Our target is a DUF309 domain-containing protein from Bacillales: MHSVPLPDQYLQFIEKFNAGEYYECHDLLEEIWMEDKSDKFLQGLLQLSVGLYHREYGNIKGARWMFGNARKYLSRYQPVHWGIDVSEVIAYIATCEAALPESDTISYAEAKNEAFPLYRLQIIHR

We start from this 65-residue minibinder: MTLKEIKDRAVNVIGLNIDSSVDSRLEKIQEAGEADDFLLFAAGNLRKIGDLAEAIEKYERKSAR

Backbone model:
Amino acid sequence: MHSVPLPDQYLQFIEKFNAGEYYECHDLLEEIWMEDKSDKFLQGLLQLSVGLYHREYGNIKGARWMFGNARKYLSRYQPVHWGIDVSEVIAYIATCEAALPESDTISYAEAKNEAFPLYRLQIIHR
Amino acid sequence: MTLKEIKDRAVNVIGLNIDSSVDSRLEKIQEAGEADDFLLFAAGNLRKIGDLAEAIEKYERKSAR
Repeated sequence: MHSVPLPDQYLQFIEKFNAGEYYECHDLLEEIWMEDKSDKFLQGLLQLSVGLYHREYGNIKGARWMFGNARKYLSRYQPVHWGIDVSEVIAYIATCEAALPESDTISYAEAKNEAFPLYRLQIIHR
Repeated sequence: MTLKEIKDRAVNVIGLNIDSSVDSRLEKIQEAGEADDFLLFAAGNLRKIGDLAEAIEKYERKSAR
């Protein structure tokens, strides 16, 4: 078995994502992404992370925009890429889009009190 | 993407303020074809930036040529 090692920041991103720490997810992914902004897989994951934390602060219009882009960019990497089930992540994003309220914004308190879909990233082994 | 579209997205979707003239600096980002990259960077760094001018400054620094 010969595979390219996954960067430490990517593995840390997975830990932070599973902890619901989405701003930290963006920090970690941005460091990798800024070195090669043509990497649309990393861009899609970055946009997912940014969408989730915009929703947490009540910016629904921003979250919707990011989720749509994330789904678009990740679609090319189905079914599995860099150890994660991309098809499942795309389904999660669609669930998030459906769960967003209709308004462009909500208060921070409303965002914290409303349940929102969660997903657990796992590295898939052979 | 036009300069107006970039500014509208930054203000009306991302939620940044515009308190100063940024057109010439933003035009450089636009001409380099980096408008979408810049907007993603700005959206991601909201805790660290207060307005569009600051977003441009930080983006340029991180994108070091």

The site is mostly helical. The binder's helix 3 lies across the target's Trp33, Leu46, Met66, Tyr53 and Tyr57, with the target's charged Glu30 and Lys37 alongside, while helix 1 meets target Trp65. Every structure and change in binding here comes from computation, not experiment. Each mutant alters the binder and is compared with its parent, the best design so far.

## Mutant 1

We begin with Val13→Asn and Leu46→His. Val13, in helix 1, touches target Lys61 and Trp65, and its backbone hydrogen-bonds to target Asn59. The binder's Leu46, in helix 3, rests against target His54.

This mutant ranks far better and becomes the parent. Asn13 keeps valine's contacts, while His46 adds packing against target Tyr53 and Tyr57 and a hydrogen bond to the former. A polar ring may suit these tyrosines, though either mutation could be responsible.

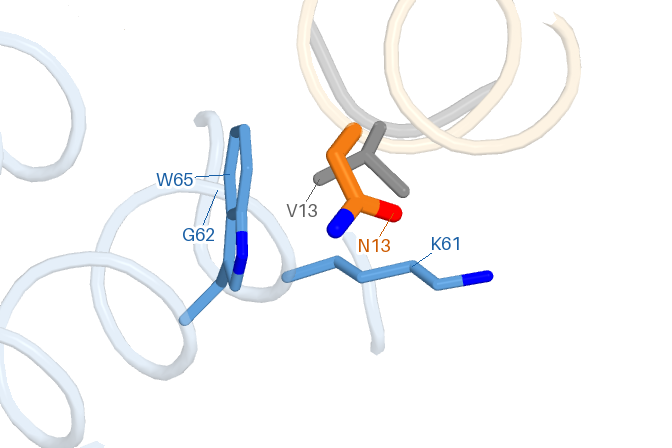
Val13→Asn beside target Lys61, Gly62 and Trp65, with the old side chain gray, the new one orange and target residues blue. In every panel, a dashed line is a polar contact in that particular model; the description keeps to bonds found in a majority of the models.

## Mutant 2

In helix 1 come Arg9→Leu and Ala10→Leu. Arg9 lies against target Trp65; Ala10 has no lasting target contact.

The modelled interaction gets stronger, and both mutations stay. Leu9 still meets Trp65, and Leu10 gains no partner. Leucine may suit the aromatic surface, or the pair may steady the helix.

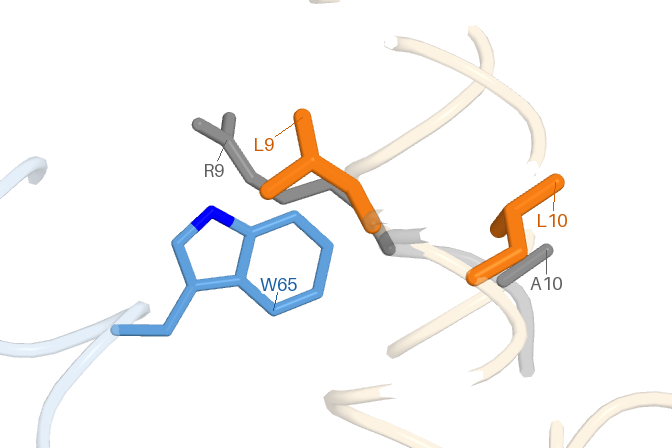
Arg9→Leu and Ala10→Leu, with target Trp65.

## Mutant 3

Now take Asp36→Val and Leu40→Thr, in helix 3. Asp36 hydrogen-bonds to target Tyr73, and Leu40 nestles among target Trp33, Gln43, Leu46 and Gln47.

The pair is predicted to be very damaging, leaving no reliable bound structure. Threonine is probably too small and polar for that pocket, and valine's side chain cannot hydrogen-bond.

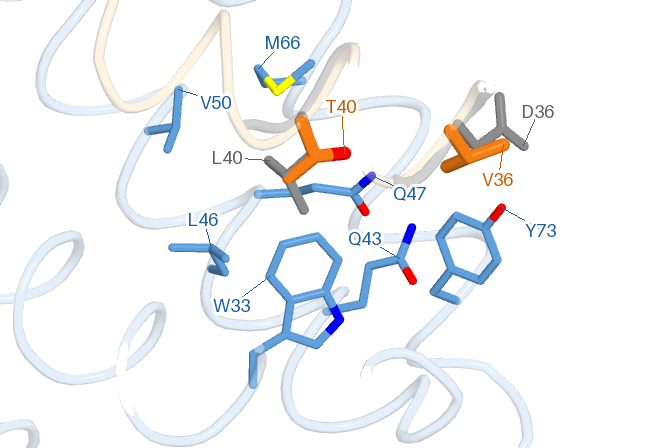
Leu40→Thr and Asp36→Val on the parent's pose, with target Trp33, Leu46 and Tyr73.

## Mutant 4

Asp37→Gly and Arg47→Val also fall in helix 3. Asp37 touches target Trp33 and Lys37 and forms a salt bridge with target Lys40. Arg47 lies against target Tyr57 and hydrogen-bonds to it.

This ranks far worse, and its placement is uncertain. Both replacements probably fall short of those partners, and glycine may loosen the helix.

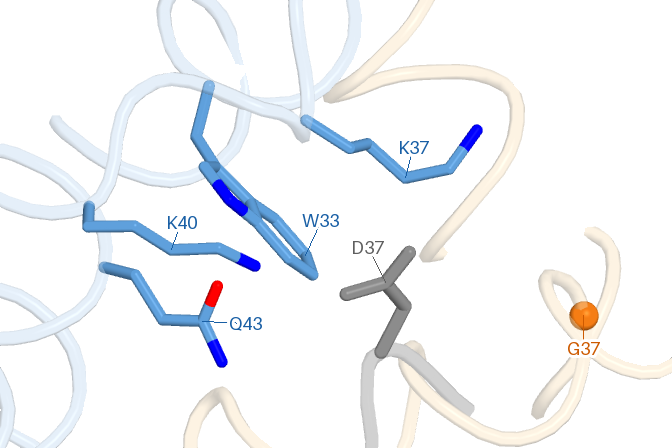
Asp37→Gly on the parent's pose, near target Trp33, Lys37 and Lys40.

## Mutant 5

Next are Glu34→Lys and Leu40→Phe. Glu34, in helix 3, only grazes target Lys37, while Leu40 occupies the pocket beside target Trp33.

Predicted binding is much worse, with no dependable pose. Phenylalanine may crowd the pocket, and the new lysine may repel Lys37.

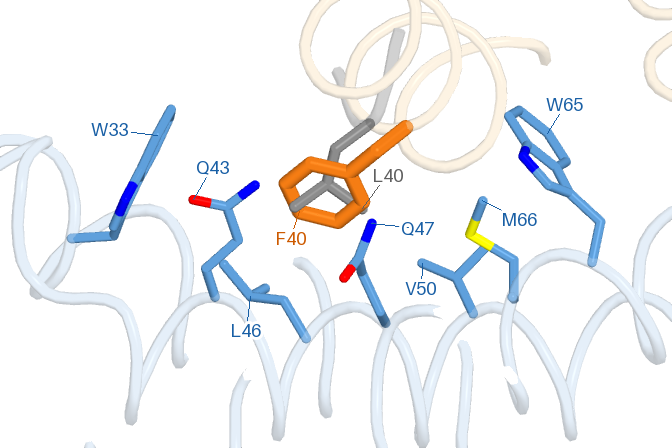
Leu40→Phe among target Trp33, Leu46, Val50 and Met66.

## Mutant 6

Leu16→Phe and Gly50→Asn change loop residues that have no steady contact with the target.

Together they are predicted to be advantageous, and we carry both forward. Neither new residue engages the target, and contacts elsewhere are both gained and lost, so the interface offers no clear explanation.

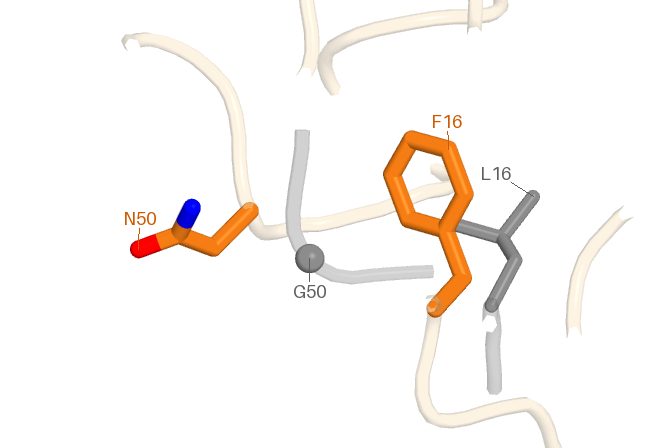
Leu16→Phe and Gly50→Asn, with no target residue near enough to draw.

## Mutant 7

Here Leu40→Trp accompanies Lys62→Thr. Leu40's pocket contacts now include target Met66. Lys62, in helix 4, forms a salt bridge with target Glu30 and touches target Met34.

The mutant ranks far worse and cannot be placed with confidence. Tryptophan is plausibly too bulky, and threonine cannot supply the salt bridge.

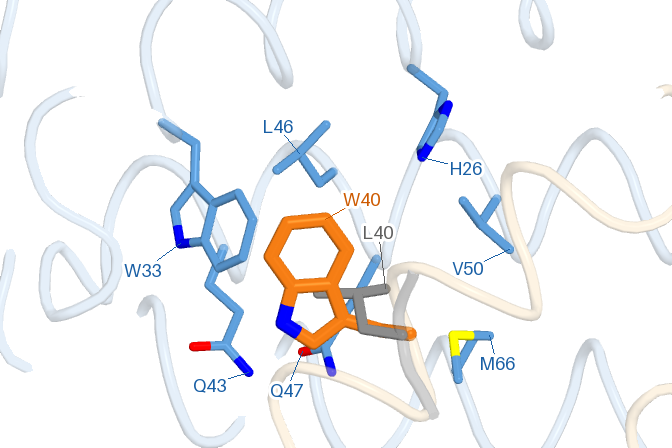
Leu40→Trp among target Trp33, Leu46, Gln47 and Met66.

## Mutant 8

Consider Leu40→Arg with Arg47→His. Leu40 fills the same pocket; Arg47 lies along target Tyr23, Tyr53 and Tyr57, hydrogen-bonding to the last.

The modelled interaction gets much weaker, and no convincing pose emerges. Burying a charge is likely costly, and histidine may not span the tyrosines.

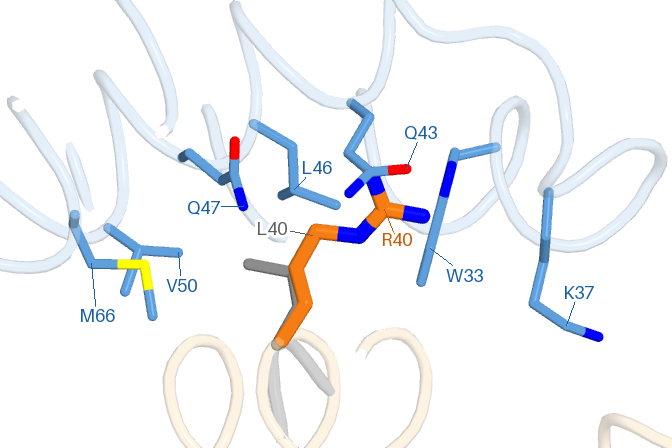
Leu40→Arg on the parent's pose, with target Trp33, Leu46 and Met66.

## Mutant 9

We turn to Ile14→Leu and Asp37→Glu. Ile14, in helix 1, touches target Trp65, and Asp37 meets target Trp33 and Lys37.

These are predicted to be tolerated, ranking about level, so the parent stays. Both positions keep their partners, and Glu37 also reaches target Gln43 and forms a salt bridge with target Lys40. Similar chemistry probably preserves the fit, but extra contacts bring no evident gain.

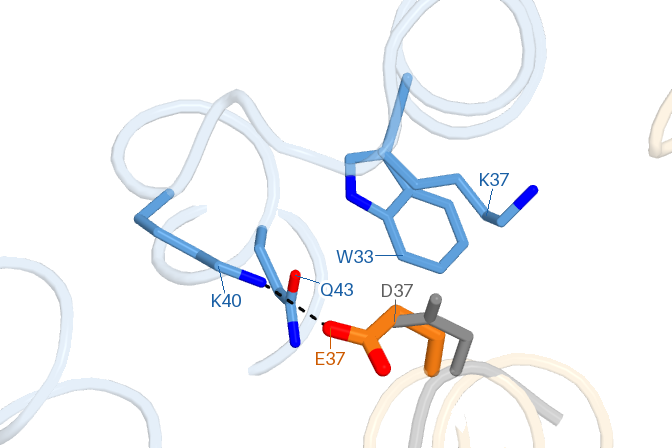
Asp37→Glu beside target Trp33, Lys37, Lys40 and Gln43.

## Mutant 10

This one combines Ala43→Ser and Lys62→Tyr. In helix 3, Ala43's backbone hydrogen-bonds to target Tyr53 and His54. Lys62 contacts target Glu30 and Met34.

It is predicted to bind far worse. Ser43 trades the backbone bond to His54 for a side-chain one, and Tyr62 touches lysine's partners without the salt bridge. The cost could lie in that lost charge, or in placing a hydroxyl near nonpolar target residues.

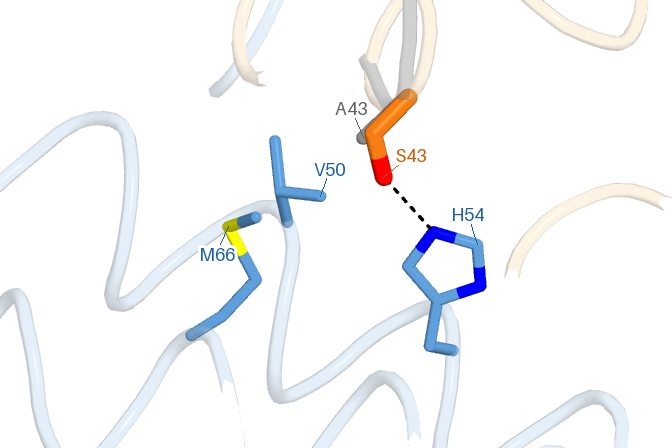
Ala43→Ser near target Val50, His54 and Met66.

## Mutant 11

Ala43→Ser now comes with Arg47→Lys. Ala43 bonds to target Tyr53 and His54, and Arg47 spans the target's tyrosine patch.

The result ranks far below the parent. Ser43 keeps the backbone bonds and adds a bond to His54, but Lys47 touches only target Tyr57, without hydrogen bonding. Arginine's flat guanidinium group probably suits the rings better, although serine remains a suspect too.

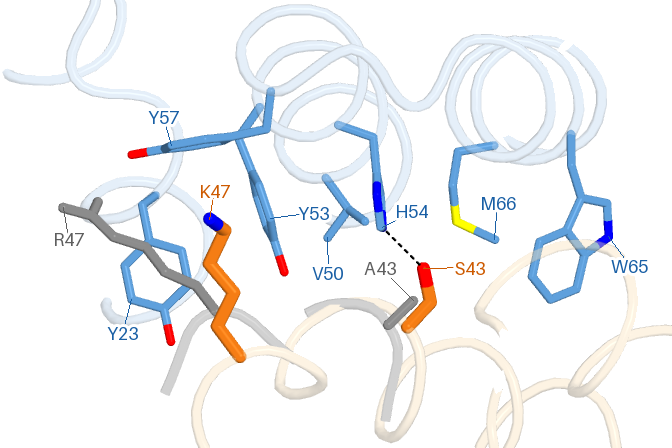
Ala43→Ser and Arg47→Lys, with target Tyr23, Tyr53, His54 and Tyr57.

## Mutant 12

Along helix 3 we have Leu39→Tyr and Asn45→His. Leu39 leans on target Trp65, and Asn45 hydrogen-bonds to target Glu30.

The combination is predicted to be severely damaging. With no trustworthy structure, we can only suppose that the larger rings fit poorly where the helix meets the target.

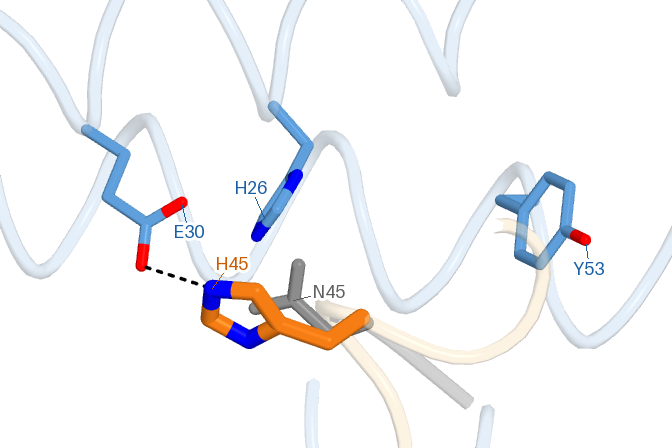
Asn45→His near target His26, Glu30 and Tyr53.

## Mutant 13

Now come Asn12→Gln in helix 1 and Tyr59→Trp in helix 4. Asn12 just brushes target Lys61, as Tyr59 does target Met34 and Lys37.

Predicted binding is essentially unchanged, and we keep the parent. Gln12 hydrogen-bonds to Lys61 and Trp59 packs more fully, but binder Lys62 and Ser63 lose their polar links to the target. Gains and losses may cancel.

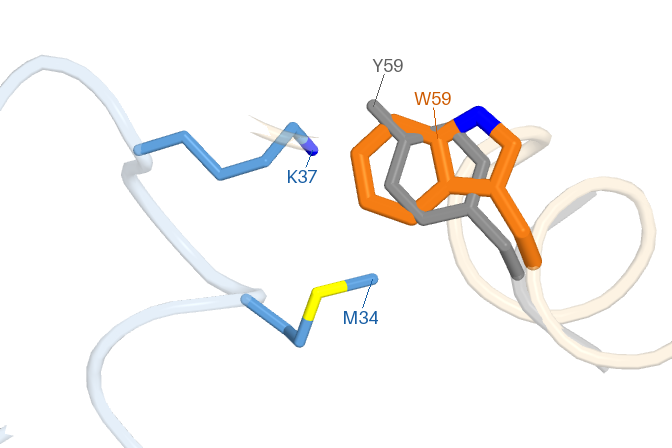
Tyr59→Trp beside target Met34 and Lys37.

## Mutant 14

Asn12→Glu is paired with Asn45→Tyr. Asn12 skims target Lys61, while Asn45 bonds to target Glu30.

The modelled interaction weakens greatly, leaving the pose unresolved. As with histidine, a ring at position 45 may not fit, though Glu12 could contribute.

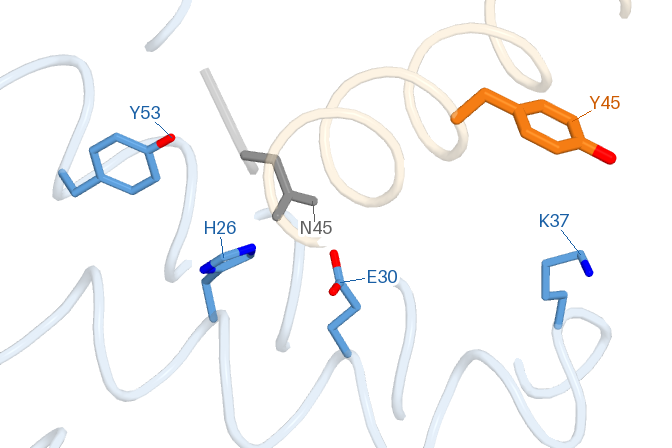
Asn45→Tyr on the parent's pose, near target His26, Glu30 and Tyr53.

## Mutant 15

His46→Leu restores a starting residue in helix 3, alongside Lys48→Phe. In this parent His46 scarcely reaches target Tyr53, and Lys48 rests on target Tyr23.

This ranks far worse, with no reliable placement. Histidine may matter more than its faint contact suggests, or phenylalanine may sit badly beside Tyr23.

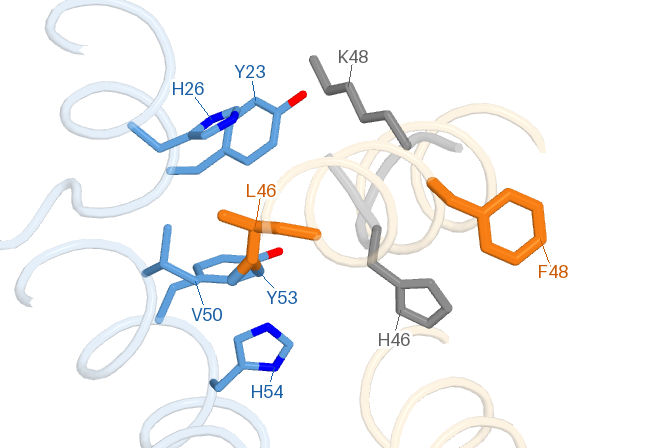
His46→Leu and Lys48→Phe, with target Tyr23, Tyr53 and His54.

## Mutant 16

Take Asn13→Ser and Ser63→Phe. Asn13 contacts target Asn59, Lys61 and Trp65; Ser63, in helix 4, hydrogen-bonds to target Lys37.

The mutant is predicted to bind worse. Ser13 keeps the backbone bond to Asn59 but loses Lys61, and Phe63 lies against target Met34 and Lys37 without hydrogen bonding. The new packing apparently fails to repay the losses.

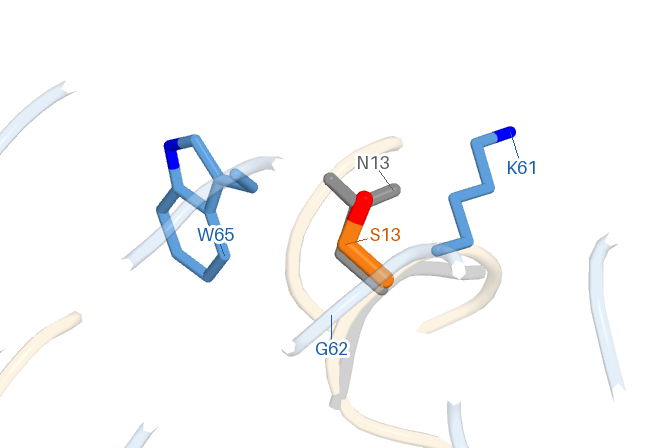
Asn13→Ser beside target Lys61, Gly62 and Trp65.

## Mutant 17

Ala43→Ser and Gly44→Ile alter neighbors in helix 3. Both backbones hydrogen-bond to target Tyr53, with Ala43 also bonding to target His54 and Gly44 to target His26.

The pair is predicted to be highly damaging, and the bound arrangement is unclear. Isoleucine may block the close approach that glycine allows, though serine's share is unknown.

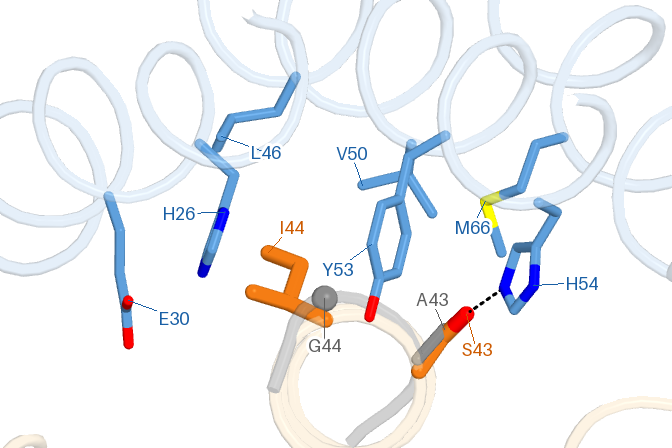
Gly44→Ile and Ala43→Ser, with target His26, Val50, Tyr53 and His54.

## The resulting design

The best design is mutant 6, which ranks far better than the start and carries Arg9→Leu, Ala10→Leu, Val13→Asn, Leu16→Phe, Leu46→His and Gly50→Asn.

Its sequence is: MTLKEIKDLLVNNIGFNIDSSVDSRLEKIQEAGEADDFLLFAAGNHRKINDLAEAIEKYERKSAR

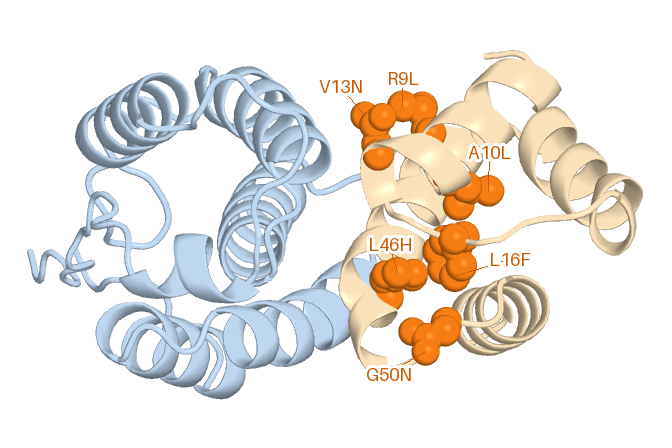
The whole complex, with the target pale blue, the binder pale orange and side chains that differ from the start as orange spheres.

So what does this target want? Mutations always came in pairs, so each preference is an inference. The predictions favor an interface carried by the binder's helix 3, with leucine at 40 in the pocket by target Trp33, and small Ala43 and Gly44 letting the backbone reach target His26, Tyr53 and His54. They also favor an acidic residue at 37, Asn45 facing target Glu30, histidine at 46, and Arg47 across the target's tyrosines.

Around that core, they favor aliphatic side chains at binder positions 9, 14 and 39 against target Trp65, with Asn13 nearby, and Lys62 and Ser63 as polar partners for target Glu30 and Lys37. They argue against small polar, aromatic or charged residues at binder position 40, serine at 43, added bulk at 44 or 45, and shorter side chains at 47.